User: The target is a DUF2620 domain-containing protein: MATIYIGGVGKADLKRLLEQRRDPTLNVVVSNDLEAGQLLKRRSDAYYIGTCHTGAGGSLGALMAFLGRQRCHTFGRQARVSVEEVQKLLAAGIRAFGVSVDQINTVVPVLVEAIQSYQPPRS

The starting design is a 64-residue minibinder: DYEFDFDDEEILERFTAEEIRENIILLIAFIREQIRRGGDPRFIRNLIRLLIVMIRVYRRKLNQ

Computed backbone of the complex, before any changes:
């Protein structure tokens, strides 16, 4: 089961999108950058998706301070994001993702697929 | 896009004093970086408001 914390200005639309999947392996939790930033410090099996109008640094807010920029990635106004590209980010340690509200419907499904299929390297 | 959330204090009450202290240190460093890089003044102002709330809750937990 993958736990995905969601926040930001588009969190209601994001929650609706994720719940429409009716996927019992997803645990979607409405949160914010403060709460999720603390929770993700202790977990490698949880994720955050933050939303804002621009998709830039504002989508993650103070979480970048708490979790560190090396664990954060923002999808500006990119035309396409692939599952393979997200899996590379996950392998690099990225667990917090910033998405523009305009791109929730195109980017978030790719994020979820990559998260559900992600298999970390053996330690 | 970052705005102060009234619920932040309620969320912080669920953290330990040590957890809040660590995040205060990180937030101060982040705010200094944002200022140095010429970041958005409204964003910086809202980060400072968050810092004030975090310090207030931290001090309250130390007195418990």
């Amino acid at each position: 089961m993958a736990t995905i914390y969601i926040g930001g200005v588009g969190k209601a639309d994001l929650k609706r999108l994720l719940e429409q999947r009716r996927d019992p392996t997803l645990n979607v939790v409405v949160s914010n950058d403060l709460e999720a930033g603390q929770l993700l410090k202790r977990r490698s099996d949880a994720y955050y998706i933050g939303t804002c109008h621009t998709g830039a640094g504002g989508s993650l807010g103070a979480l970048m301070a708490f979790l560190g920029r090396q664990r954060c990635h923002t999808f500006g106004r990119q035309a396409r994001v692939s599952v393979e590209e997200v899996q590379k980010l996950l392998a690099a340690g990225i667990r917090a993702f910033g998405v523009s509200v305009d791109q929730i419907n195109t980017v978030v499904p790719v994020l979820v697929e990559a998260i559900q299929s992600y298999q970390p390297p053996r330690s | 896009d970052y705005e102060f959330d009234f619920d932040d204090e309620e969320i912080l009450e669920r953290f330990t004093a040590e957890e809040i202290r660590e995040n205060i240190i990180l937030l101060i460093a982040f705010i200094r970086e944002q200022i140095r890089r010429g970041g958005d003044p409204r964003f910086i102002r809202n980060l400072i408001r968050l810092l004030i709330v975090m310090i207030r809750v931290y001090r309250r937990k130390l007195n418990q």

Where does it sit?

Advisor: Its three helices cover target Leu34, Ala62 and Phe66, a hydrophobic patch edged by Glu35, Gln38, Lys41 and Arg69. Its N-terminal loop reaches target His53. All structures and binding effects here are computed, not measured.

User: Up, down or flat: binding with isoleucine in place of binder Asn23?

Advisor: Far down, as predicted. On helix 2, asparagine hydrogen-bonds to target Gln38 and Lys41 and rests against Phe66. Isoleucine's side chain cannot make those bonds, which may be why no reliable bound structure emerges.

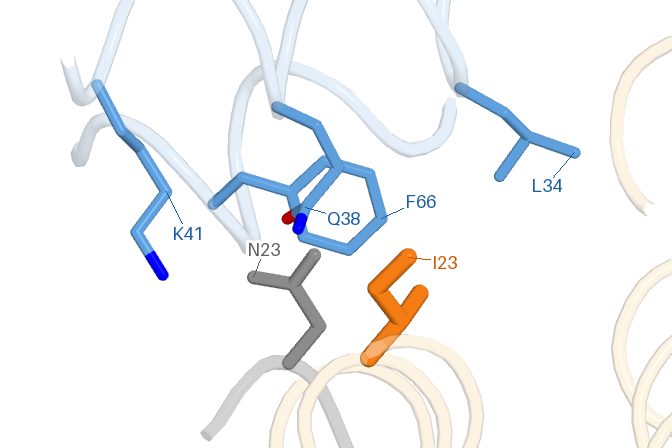
Isoleucine (orange) in place of binder Asn23 (gray), with target Gln38, Lys41 and Phe66 (blue). Dashes in these pictures mark polar contacts in a single prediction; a bond that most other predictions lack is treated as absent in the text.

User: Would you keep or drop the variant with phenylalanine in place of binder Leu27?

Advisor: Drop it; predicted binding suffers badly. This helix 2 leucine only grazes target Ala65 and Phe66. The variant cannot be placed with confidence, perhaps because a ring is too bulky here.

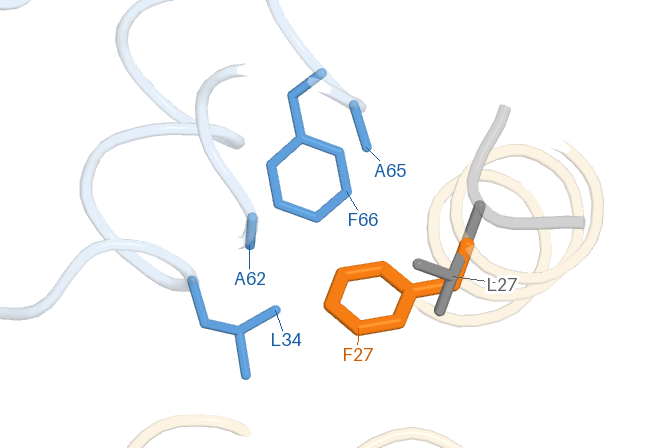
Phenylalanine in place of binder Leu27, with target Ala65 and Phe66.

User: Is binding worse or better with isoleucine in place of binder Phe15?

Advisor: Neither; the prediction is about the same. This loop position stays against target Leu34 and trades Gln38 for Glu35. Binder helix 1 loses its packing on target Leu34, while the N-terminal loop gains target Gly8 and Ala62, possibly compensating.

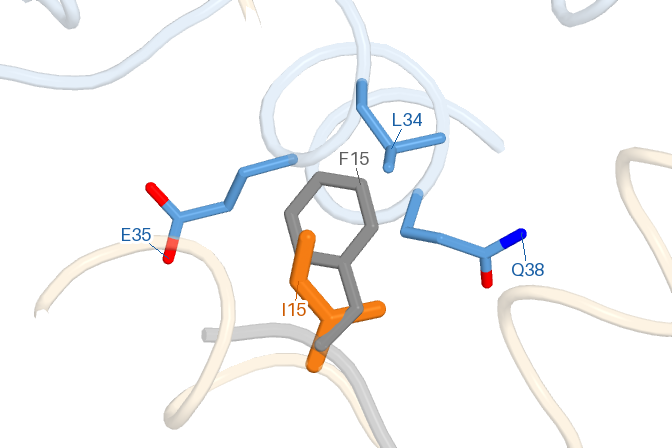
Isoleucine in place of binder Phe15, with the old binder overlaid on the new pose beside target Leu34, Glu35 and Gln38.

User: Up, down or flat with methionine in place of binder Asn23?

Advisor: Down, in the prediction. Methionine lies against target Gln38 and Phe66 but forfeits the hydrogen bonds to Gln38 and Lys41. Both nonpolar replacements fare worse, suggesting those bonds matter.

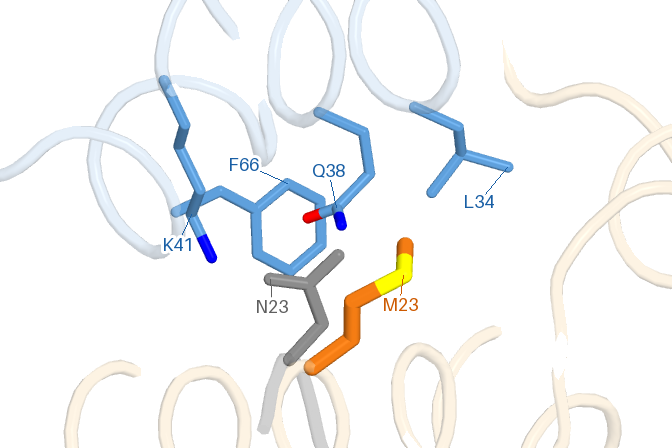
Methionine in place of binder Asn23, with target Gln38, Lys41 and Phe66.

User: Keep or drop glutamine in place of binder Leu47?

Advisor: Either way; predicted binding hardly shifts, so the parent sequence stays. On helix 3, leucine rests on target Ala62, while glutamine only brushes Gly61 and Ala62. That packing seems dispensable here.

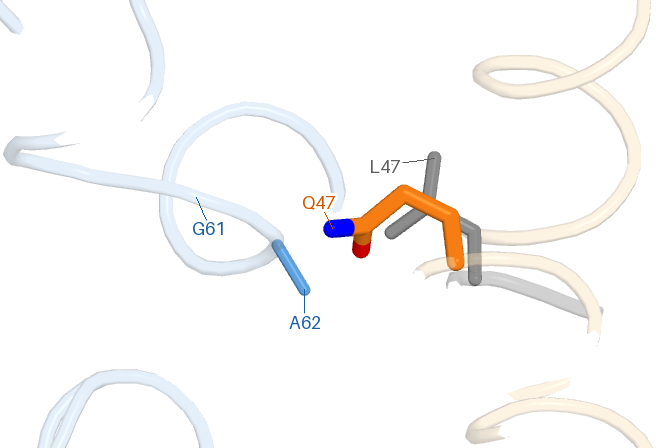
Glutamine in place of binder Leu47, with target Gly61 and Ala62.

User: Worse or better with methionine in place of binder Leu50?

Advisor: Worse, as modelled. This helix 3 position goes from skimming target Leu34 and Ala62 to pressing on them, and the N-terminal loop gains contacts. However, binder Asp8 and Ile11 lose target Leu34, and binder Glu19 loses target Gln38. The longer side chain may displace its neighbors.

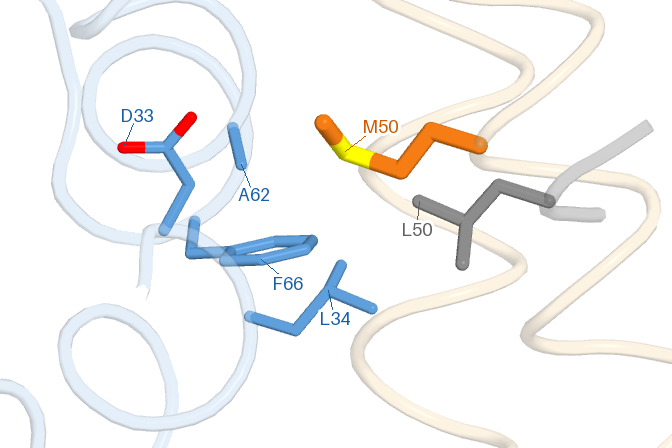
Methionine in place of binder Leu50, with target Leu34, Ala62 and Phe66.

User: Up, down or flat with leucine in place of binder Asp1?

Advisor: Predicted binding goes down. Aspartate touches target Cys52 and hydrogen-bonds to the backbone of target His53. Leucine finds no lasting partner, and a new salt bridge from binder Glu22 to target Lys41 apparently cannot compensate.

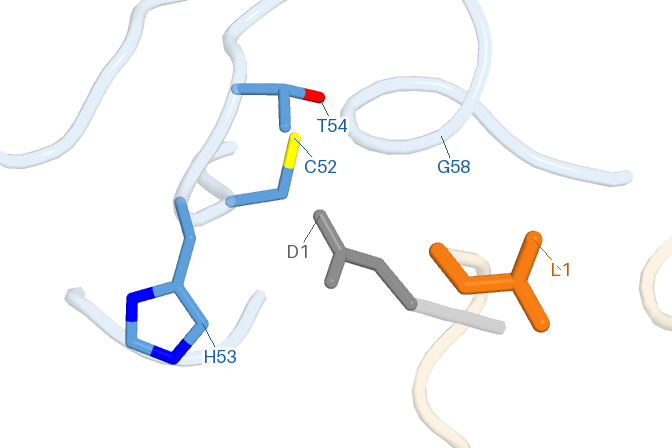
Leucine in place of binder Asp1, with target Cys52, His53 and Thr54.

User: Keep or drop phenylalanine in place of binder Tyr2?

Advisor: Either way; computed binding is similar, and tyrosine stays. Without the hydroxyl, this loop residue no longer settles against target Asp33 and Gly61. The contacts don't explain why that is tolerated.

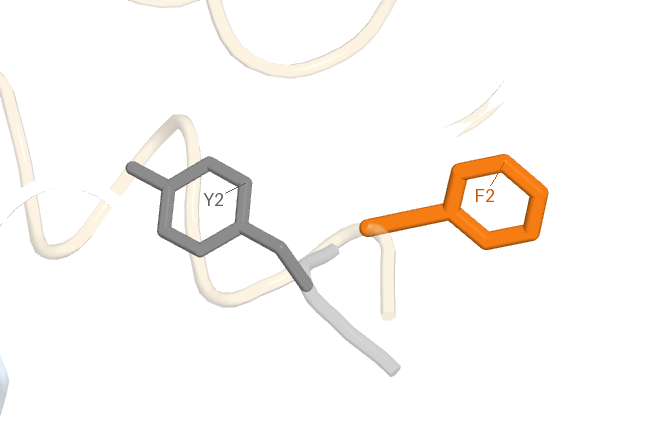
Phenylalanine in place of binder Tyr2, with the old binder overlaid on the new pose.

User: Worse or better with valine in place of binder Leu47?

Advisor: Worse, by prediction. Valine loses target Ala62, though binder Leu27 gains target Phe66. Glutamine loosens the same contact without penalty, so the cause may be valine's shorter reach or its beta-branching, which suits helices poorly.

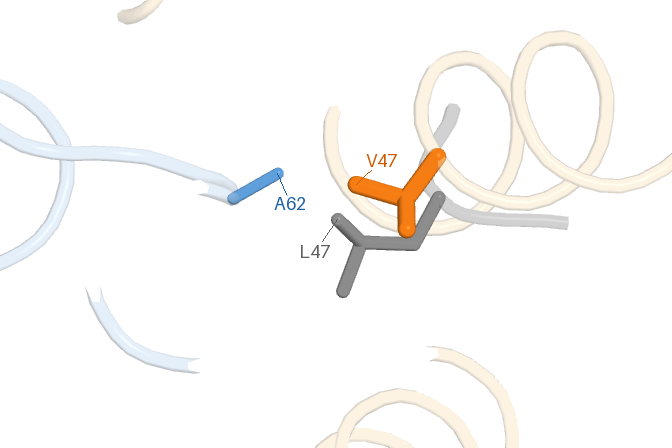
Valine in place of binder Leu47, with target Ala62.

User: Up, down or flat with isoleucine in place of binder Leu12?

Advisor: Up, as predicted, and this variant becomes the parent sequence. Both side chains meet target Leu34 from helix 1. Now binder Leu50 also packs there, and binder Glu22 forms a salt bridge with target Lys41. The altered shape may seat the helices more snugly.

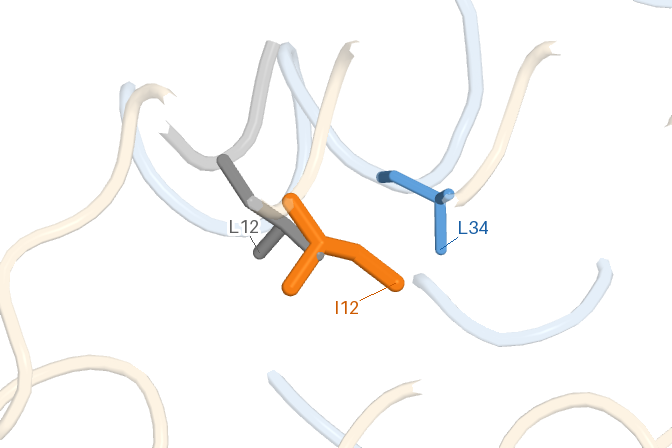
Isoleucine in place of binder Leu12, with target Leu34.

User: Keep or drop glutamine in place of binder Phe43?

Advisor: Drop it; modelled binding suffers. The helix 3 ring lies on target Gly61, a contact glutamine loses, although binder Gln34 gains a hydrogen bond to target Arg69. Glycine leaves the backbone exposed, which probably suits a flat ring.

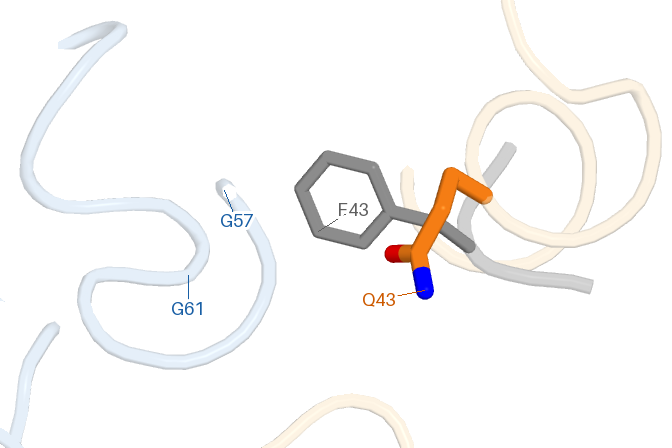
Glutamine in place of binder Phe43, with target Gly57 and Gly61.

User: Worse or better with phenylalanine in place of binder Leu27, now alongside Ile12?

Advisor: Far worse again, in the prediction. Leucine's light touch on target Ala65 and Phe66 gives way to no dependable pose, so the suspected crowding seems to persist.

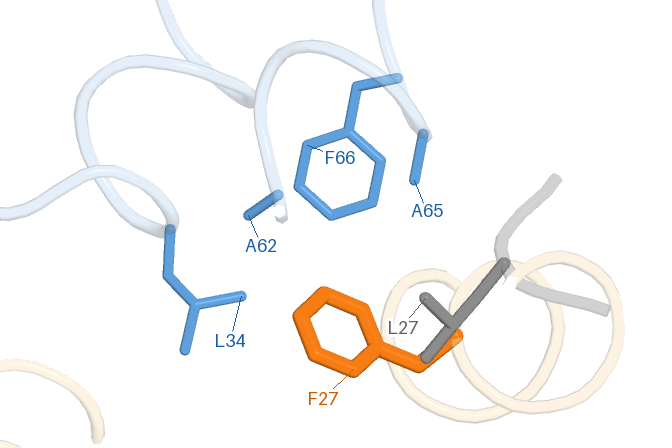
Phenylalanine in place of binder Leu27, with target Leu34, Ala62, Ala65 and Phe66.

User: Up, down or flat with asparagine in place of binder Asp1?

Advisor: Flat, as computed, so aspartate stays. Asparagine gives up the hydrogen bond to target His53 and just grazes Thr54, while binder Leu47 loses target Ala62. Given leucine's result at position 1, polarity may matter more than that particular bond.

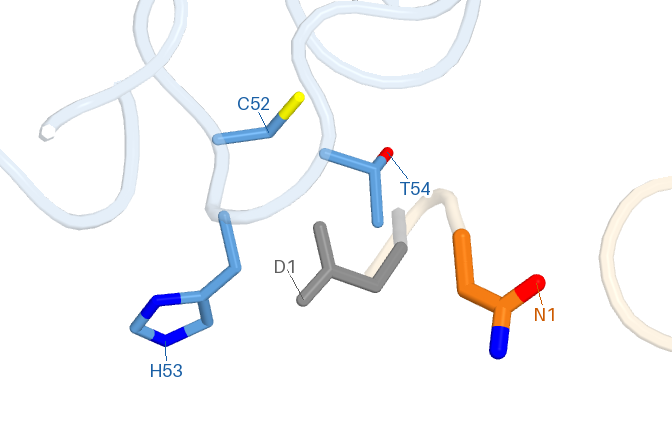
Asparagine in place of binder Asp1, with target His53 and Thr54.

User: Keep or drop leucine in place of binder Met54?

Advisor: Drop it; binding is expected to suffer. Methionine reaches from helix 3 onto target Phe66, whereas leucine only skims Leu34 and Phe66. Binder Leu47 also loses target Ala62. Methionine's length and flexibility probably help here.

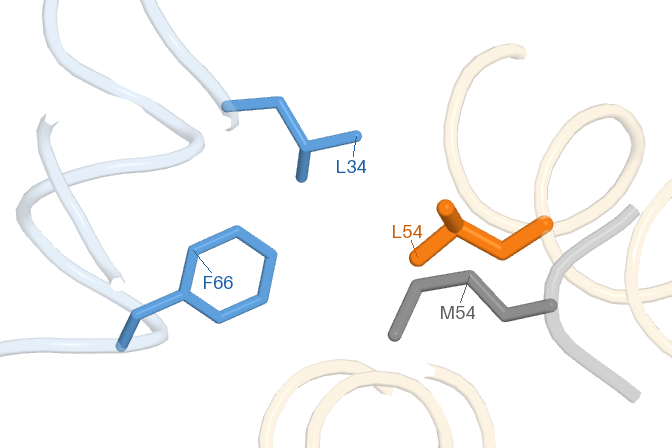
Leucine in place of binder Met54, with target Leu34 and Phe66.

User: Worse or better with glutamine in place of binder Asp8?

Advisor: Better, as predicted, so the mutation joins the parent sequence. Both residues touch target Leu34 from helix 1, but a longer, uncharged side chain may suit that nonpolar neighbor. Binder Phe6 also gains target Asn32 and Leu34, and binder Asp5 forms a salt bridge with target Lys11.

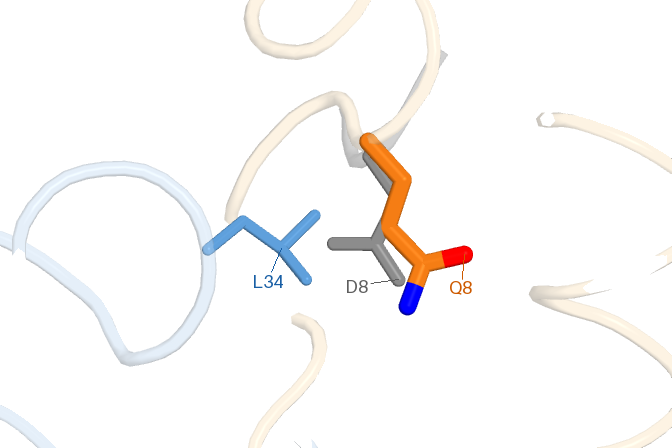
Glutamine in place of binder Asp8, with target Leu34.

User: Up, down or flat with glutamate in place of binder Asp7?

Advisor: Flat, by prediction, so the parent sequence stands. Neither loop residue holds a target contact. The new contacts of binder Asp5 and Phe6 disappear, suggesting they are not the main source of Gln8's benefit.

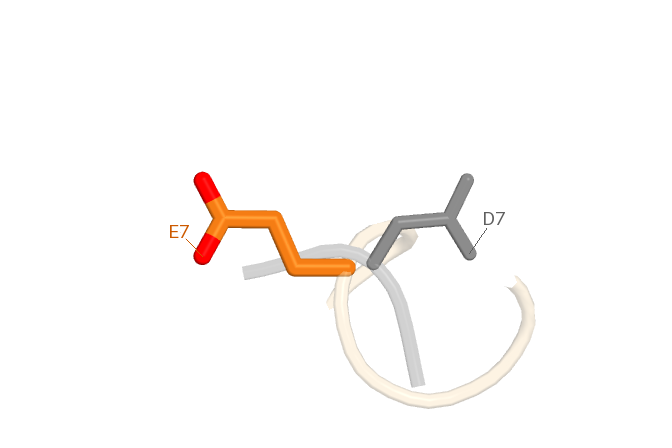
Glutamate in place of binder Asp7.

User: Which design is best overall?

Advisor: The one carrying Ile12 and Gln8, predicted to bind far better than the start: DYEFDFDQEEIIERFTAEEIRENIILLIAFIREQIRRGGDPRFIRNLIRLLIVMIRVYRRKLNQ

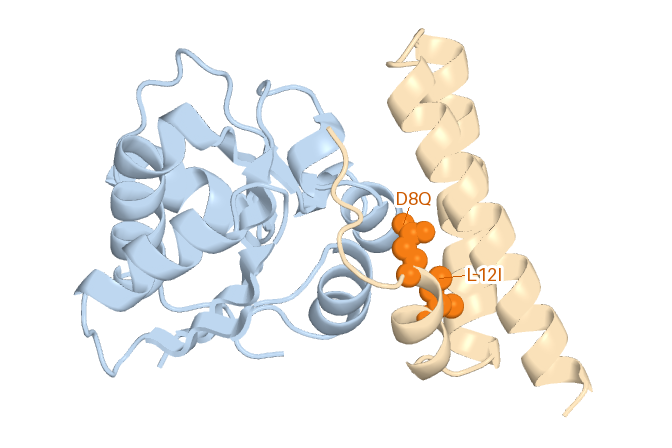
The final complex, with the target pale blue, the binder pale orange, and binder Gln8 and Ile12 as orange spheres.

User: What does this target want from a binder?

Advisor: The predictions favor uncharged packing around target Leu34, from binder Gln8, Ile11, Ile12 and Leu50. They also favor a flexible methionine at binder position 54 against target Phe66, a ring at binder position 43 over target Gly61, and binder Asn23 hydrogen-bonding to target Gln38 and Lys41. At the rim, binder position 1 does best when polar, and complementary charges meet target Lys11, Glu35, Lys41 and Arg69, though no variant isolates their value.

In the binder, the predictions argue most strongly against phenylalanine at 27 and nonpolar replacements at 23. They also disfavor leucine at 1 or 54, glutamine at 43, valine at 47 and methionine at 50. Side-chain fit appears to count for more than added hydrophobic bulk.